# Reading the interface between a minibinder and a TfoX domain

An arginine projects from a helix of the target, placing a positive charge beside a patch of leucines and a phenylalanine. The target is a bacterial TfoX N-terminal domain-containing protein, possibly just one domain of it, and the binder is a helical miniprotein of 94 residues.

Target sequence: MFGGVGLYRGDLFFAIVARDVLYLKVDDETRGSFERIGSRPFRPYPDRPGSMQYYDVPLAVLEDADDLLRRARGAVAAAQRGGEKKSTRRRR

Starting binder: DEREDRRLLLRLFRTAEALAEDLREDNSEEEFEVLLALFRIVERRLSRNGEKRREVRRMLRRIEAARRSGDGEGFRAELRRQLRRLRRFIRRIQ

Predicted complex (target, then binder):
Amino acid sequence: MFGGVGLYRGDLFFAIVARDVLYLKVDDETRGSFERIGSRPFRPYPDRPGSMQYYDVPLAVLEDADDLLRRARGAVAAAQRGGEKKSTRRRR
Amino acid sequence: DEREDRRLLLRLFRTAEALAEDLREDNSEEEFEVLLALFRIVERRLSRNGEKRREVRRMLRRIEAARRSGDGEGFRAELRRQLRRLRRFIRRIQ
Repeated sequence: MFGGVGLYRGDLFFAIVARDVLYLKVDDETRGSFERIGSRPFRPYPDRPGSMQYYDVPLAVLEDADDLLRRARGAVAAAQRGGEKKSTRRRR
Repeated sequence: DEREDRRLLLRLFRTAEALAEDLREDNSEEEFEVLLALFRIVERRLSRNGEKRREVRRMLRRIEAARRSGDGEGFRAELRRQLRRLRRFIRRIQ
């Protein structure tokens, strides 16, 4: 596999640790705040198109416990929203 | 440069301390997972020297075991103990 460790709240997969990098789940509501600080999406298979909706957390955030926890909780919320959309928009 | 690595690791350690202090009530699942993630990052940032990495990995295993076996109080005491060990360990990096 991509060699990462998944982080969960209950069944909600909200983060990945791969090598020495933490990635947090984003969605359309939160992606912009990660892009503004230069975060990039996780690419488990660099030779393939596509990426997972998990963005790296820069050192400046890792050094700020309040911001880090806030963004981690935002990742849980993004995972919750993704599950809700999936249950209401199943294929016909 | 090991001096800059030590400074970085101490900054990450201060974040871990802050998160651990917030666990004084019942644990927050995502807060604890992020705290463990910081430990894993510290482990991976240490050199590929197996001795240093093994020591941090042992600290992680003790924290995880305390989480599994106790209620909140024993776990918090063990967490604080391992954080103190990690700080001393980082400060002695040369």

That arginine is target R73, which forms salt bridges with E30 and E31 on the binder's helix 2. This helix continues past target L68 toward R19 and D20, while the binder's helix 1 lies along target L59, L62, E63 and A65.

All structures here are models, and the effects on binding are estimates that no experiment has checked. Each candidate carries a binder mutation and is compared with the incumbent, the best design so far.

## Where helices 1 and 2 meet the target

Q: What does R44Q, on helix 2, do to the starting design?

A: Predicted binding is essentially unchanged, and the mutation is not kept. Glutamine rests against target R19 and D20 just as arginine does, which suggests that a positive charge here brings little net benefit beside this oppositely charged pair.

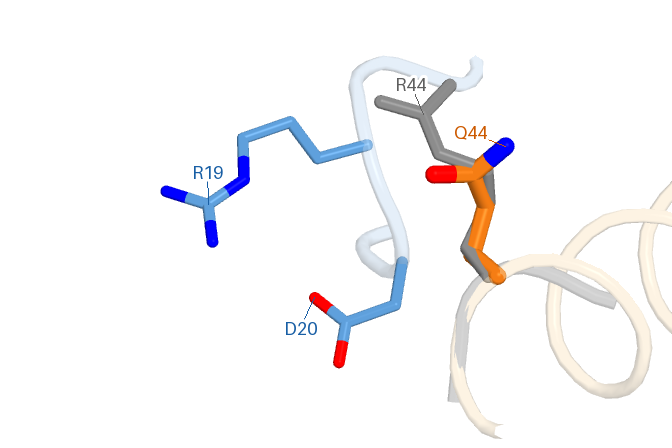
R44Q beside target R19 and D20, with the old side chain gray, the new one orange and target residues blue. Here and below, any dashes link polar atoms that lie close in one sampled model; a bond that most other predictions lack is treated as absent in the text.

Q: How does T15V, on helix 1, fare?

A: It scores far below the incumbent. Threonine hydrogen-bonds to the backbone of target L62 and E63 and nestles against L62 and A65. Valine, similar in size but without a hydroxyl, touches target L68 instead, and binder E30 loses its salt bridge and packing with target R73. The hydroxyl probably helps hold the binder in register.

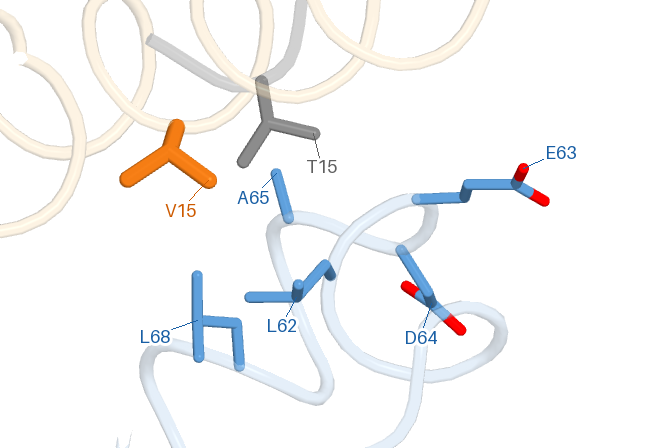
T15V with target L62, E63, D64, A65 and L68.

Q: What follows from V34W, on helix 2?

A: The modelled interface deteriorates sharply. Valine makes a hydrophobic contact with target L68, whereas the tryptophan candidate cannot be placed reliably on the target. The large ring may not fit, though there are no dependable new contacts to inspect.

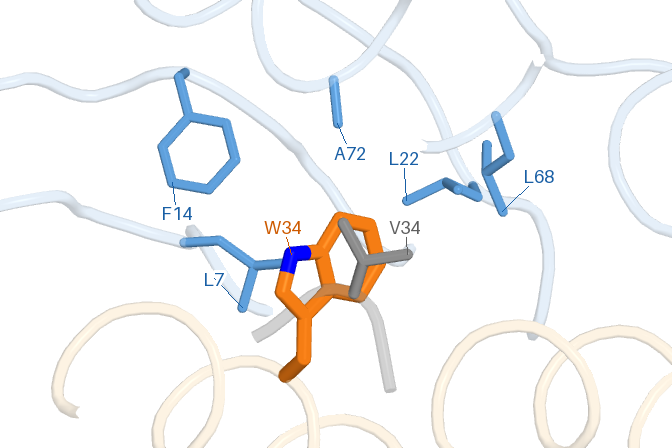
V34W among target L7, F14, L22, L68 and A72.

Q: How does V34F compare with the incumbent?

A: Predicted binding is greatly reduced. The seating of valine on target L68 again gives way to an uncertain binding arrangement. Phenylalanine is hydrophobic too, so shape is a likelier problem than polarity.

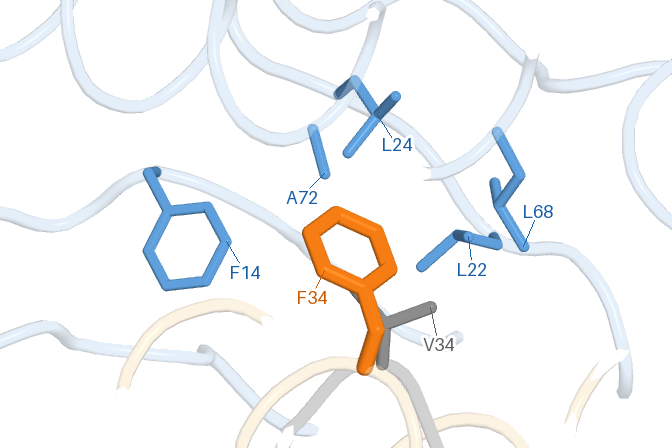
V34F among target F14, L22, L24, L68 and A72.

Q: What is the effect of T15N, back on helix 1?

A: It is predicted to diminish binding severely. Asparagine still hydrogen-bonds to the target backbone, at L62 and A65 in place of L62 and E63, and lies against all of these residues. The contacts alone do not explain so large a drop. Taken with T15V, it suggests that the position needs threonine's hydroxyl and compact, branched shape together.

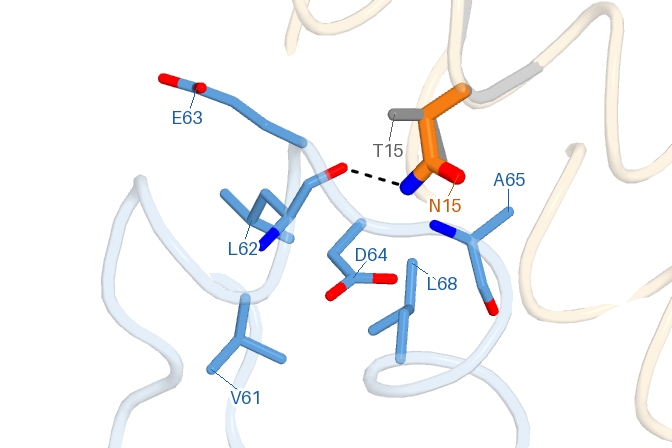
T15N with target V61, L62, E63, D64, A65 and L68.

Q: Further along helix 1, what does D22A do?

A: This candidate falls far below the incumbent. Aspartate only grazes target L69, and alanine only grazes L69 and R73. Elsewhere, packing is lost between binder L8 and target L59, binder T15 and target L62, and binder E29 and target R9. The aspartate may therefore influence how the whole binder sits.

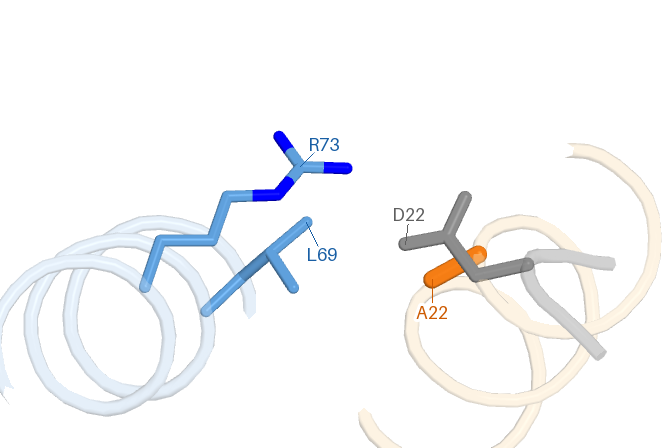
D22A near target L69 and R73, with the old binder laid onto the new pose.

Q: What happens with V34A, on helix 2?

A: Predicted binding drops steeply. With the valine that meets target L68 cut back to alanine, no convincing placement emerges. Since both larger and smaller side chains fare badly, valine appears to fill this space closely.

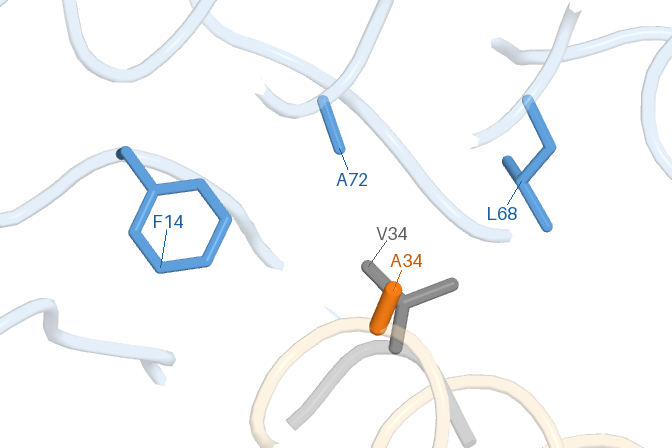
V34A with target F14, L68 and A72.

## Around the rim of the interface

Q: How does R44Y, on helix 2, fare?

A: It is predicted to boost binding, and this candidate becomes the incumbent. Tyrosine keeps arginine's contacts with target R19 and D20. In addition, binder R40 now reaches target V5, and the backbone of binder N27 hydrogen-bonds to target R73. Removing the charge with glutamine makes little difference, so the gain plausibly comes from tyrosine itself, whose flat ring suits packing beside an arginine.

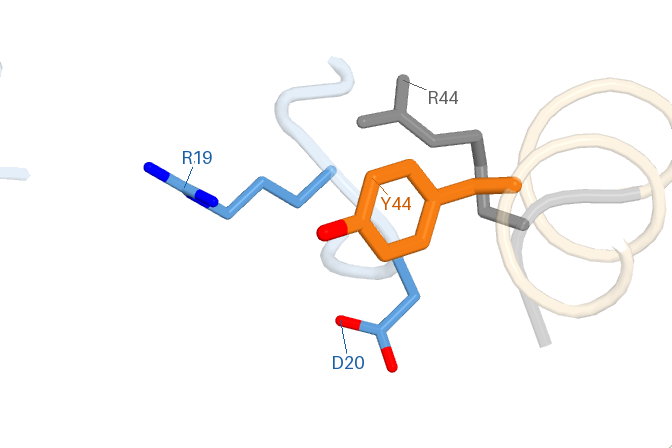
R44Y beside target R19 and D20.

Q: With Y44 in place, what does A18G do on helix 1?

A: Predicted binding is reduced. Alanine brushes target A65, while glycine makes no lasting contact, although binder L19 gains packing on target L69. Glycine's flexibility tends to destabilize helices, which may add to the cost of losing the methyl group.

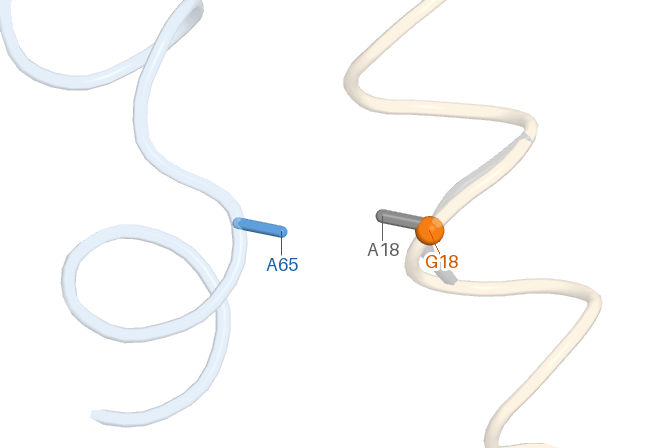
A18G near target A65.

Q: What comes of E33P, on helix 2?

A: It scores about level with the incumbent and is not carried forward. Glutamate lies against target L7 and F14, and proline keeps only F14. Binder N27 loses its bond to target R73, and binder E29 lets go of target R9 and G10. New packing of binder L19 on target L69 and binder E30 on target R9 may offset these losses.

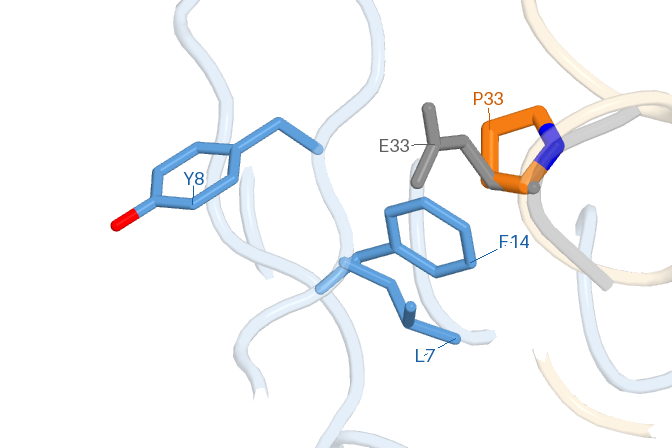
E33P with target L7, Y8 and F14.

Q: What does the binder mutation R76I, on helix 4, do?

A: It is predicted to diminish binding. Neither side chain has a persistent contact with the target. The bond from binder N27 to target R73 disappears, but E33P loses it too without a net penalty, so the contacts leave this result unexplained.

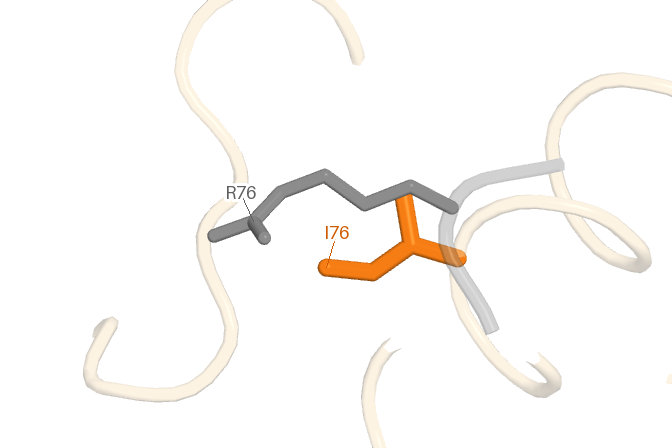
R76I on the binder, with no target residue close enough to draw.

## The acidic start of helix 2

Q: How does E30Y compare with the incumbent?

A: The modelled interface deteriorates. Glutamate forms salt bridges with target R9 and R73 while resting on F14, R73 and V76. Tyrosine keeps that packing, adds target A72 and hydrogen-bonds to R73, but it cannot form salt bridges. Binder L19 also gains contact with target L69, and binder N27 loses its bond to target R73. Charge pairing seems to be worth more here than extra packing.

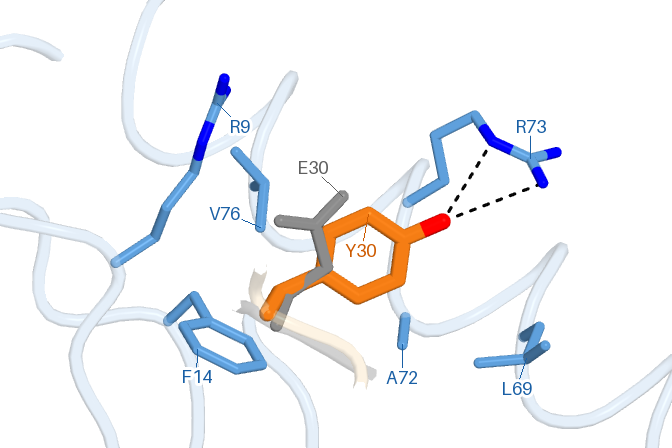
E30Y among target R9, F14, L69, A72, R73 and V76.

Q: What is the effect of E29R?

A: Predicted binding is reduced. Glutamate lies along target R9 and hydrogen-bonds to the backbone of target G10. Arginine finds no stable partner, and the bond from binder N27 to target R73 is also lost. Repulsion from target R9 may turn the new side chain away.

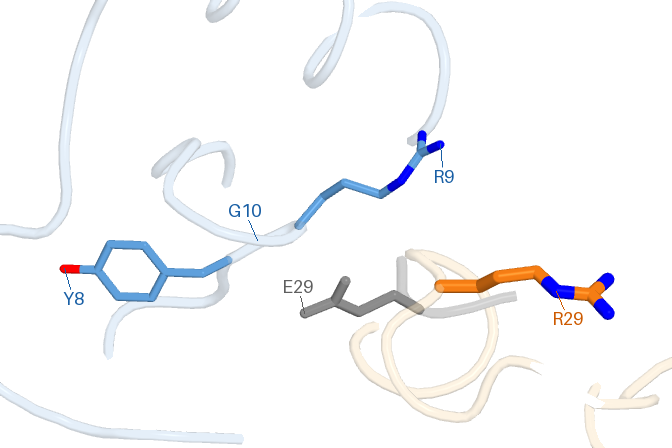
E29R with target Y8, R9 and G10.

Q: Where does E31L rank?

A: It scores below the incumbent. Both side chains touch target L69, but with leucine the contacts of binder N27, E30 and R40 with target R73, V76 and V5, respectively, fall away. Glutamate pairs with target R73 in the starting model, so its charge may help position this end of the helix.

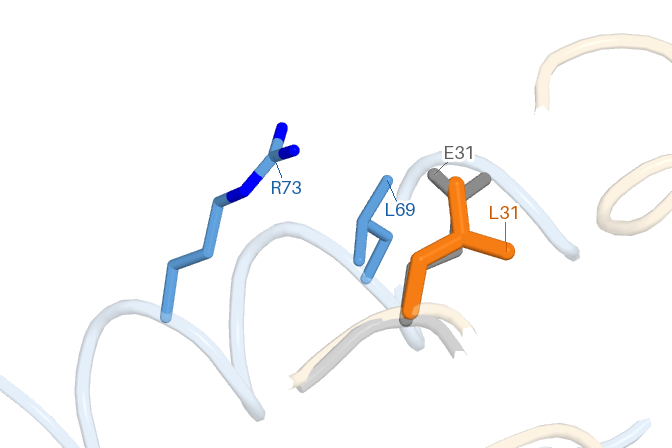
E31L beside target L69 and R73.

Q: What does E29Q do?

A: Predicted binding is about the same, so E29 stays. Glutamine preserves the packing on target R9 and the hydrogen bond to the G10 backbone, and adds a bond to the backbone of target Y8. Read alongside E29R, this suggests that reaching the backbone matters more than carrying a negative charge.

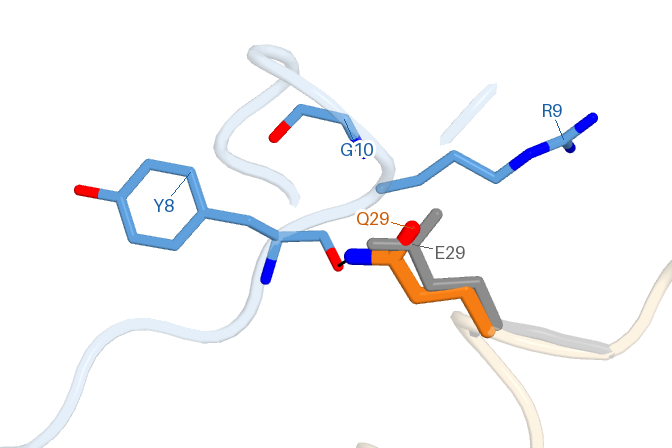
E29Q with target Y8, R9 and G10.

## The helix 1 face and the supporting scaffold

Q: How does L12M, on helix 1, fare?

A: It is predicted to diminish binding. Leucine sits against target L62, whereas methionine hardly meets it. Both are hydrophobic, so leucine's branched, less flexible side chain probably makes the closer fit.

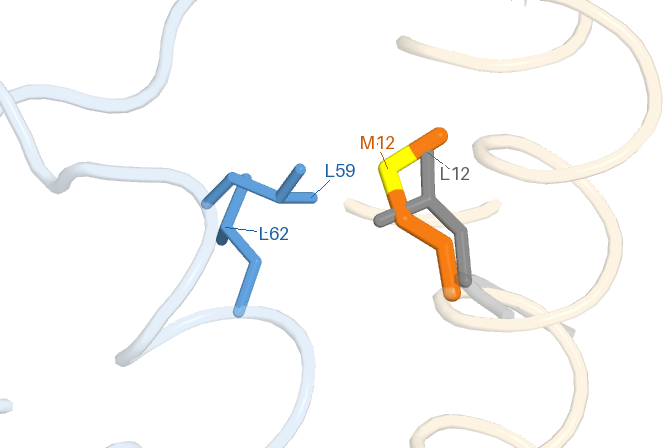
L12M near target L59 and L62.

Q: What follows from L60R, on helix 3?

A: Predicted binding is improved, making this candidate the incumbent. Neither leucine nor arginine contacts the target consistently. Elsewhere, binder S28 in a loop gains a hydrogen bond to target R73 as the N27 backbone loses its own. The effect is presumably indirect, and this exchange does not clearly account for it.

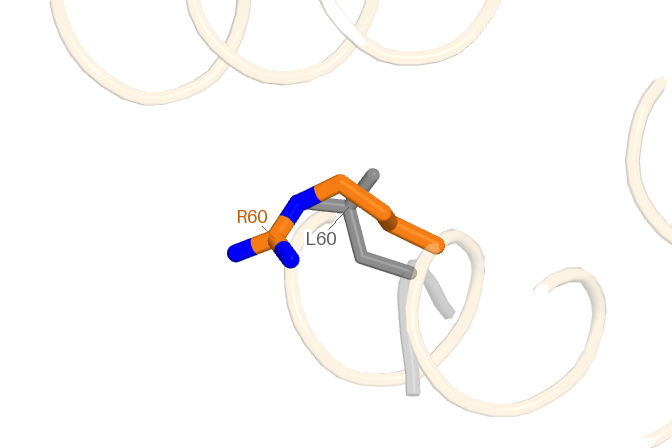
L60R on the binder, with no target residue close enough to draw.

## The interface as a whole

The best design overall carries R44Y and L60R. It scores above the starting design, and its interface is predicted with confidence.

Final binder: DEREDRRLLLRLFRTAEALAEDLREDNSEEEFEVLLALFRIVEYRLSRNGEKRREVRRMRRRIEAARRSGDGEGFRAELRRQLRRLRRFIRRIQ

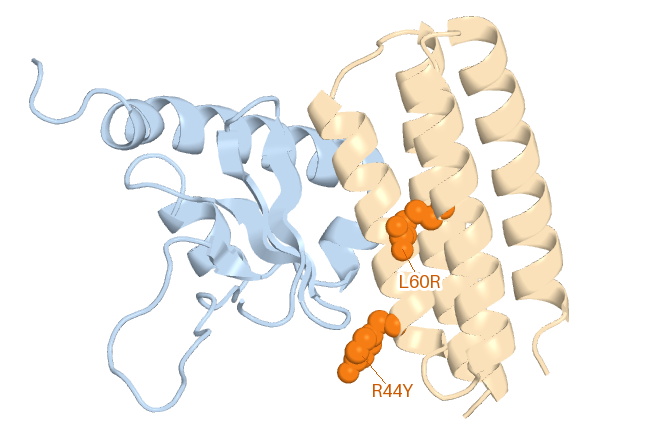
The final complex, with the target pale blue, the binder pale orange and the side chains that differ from the start as orange spheres.

The predictions most strongly favor keeping binder T15, whose hydroxyl meets the target backbone at L62, and V34, which fits against target L68. They also strongly favor D22 over alanine, despite its faint contact. Elsewhere on helix 1, they prefer leucine at position 12, against target L62, and alanine at 18.

On helix 2, the models favor glutamate at binder position 30 to pair with target R9 and R73, and glutamate at 31 beside target L69 and R73. Position 29 accepts glutamate or glutamine, either of which reaches the target backbone at G10. Tyrosine is the best residue tried at 44, against target R19 and D20. Away from the interface, arginine is preferred at binder positions 60 and 76, for reasons the contacts do not reveal.

For predicted binding, the changes to avoid are resizing V34, replacing T15 even with a residue of similar size or polarity, putting methionine at 12 or glycine at 18, placing a positive charge at 29, and trading the acids at 22, 30 and 31 for more hydrophobic side chains.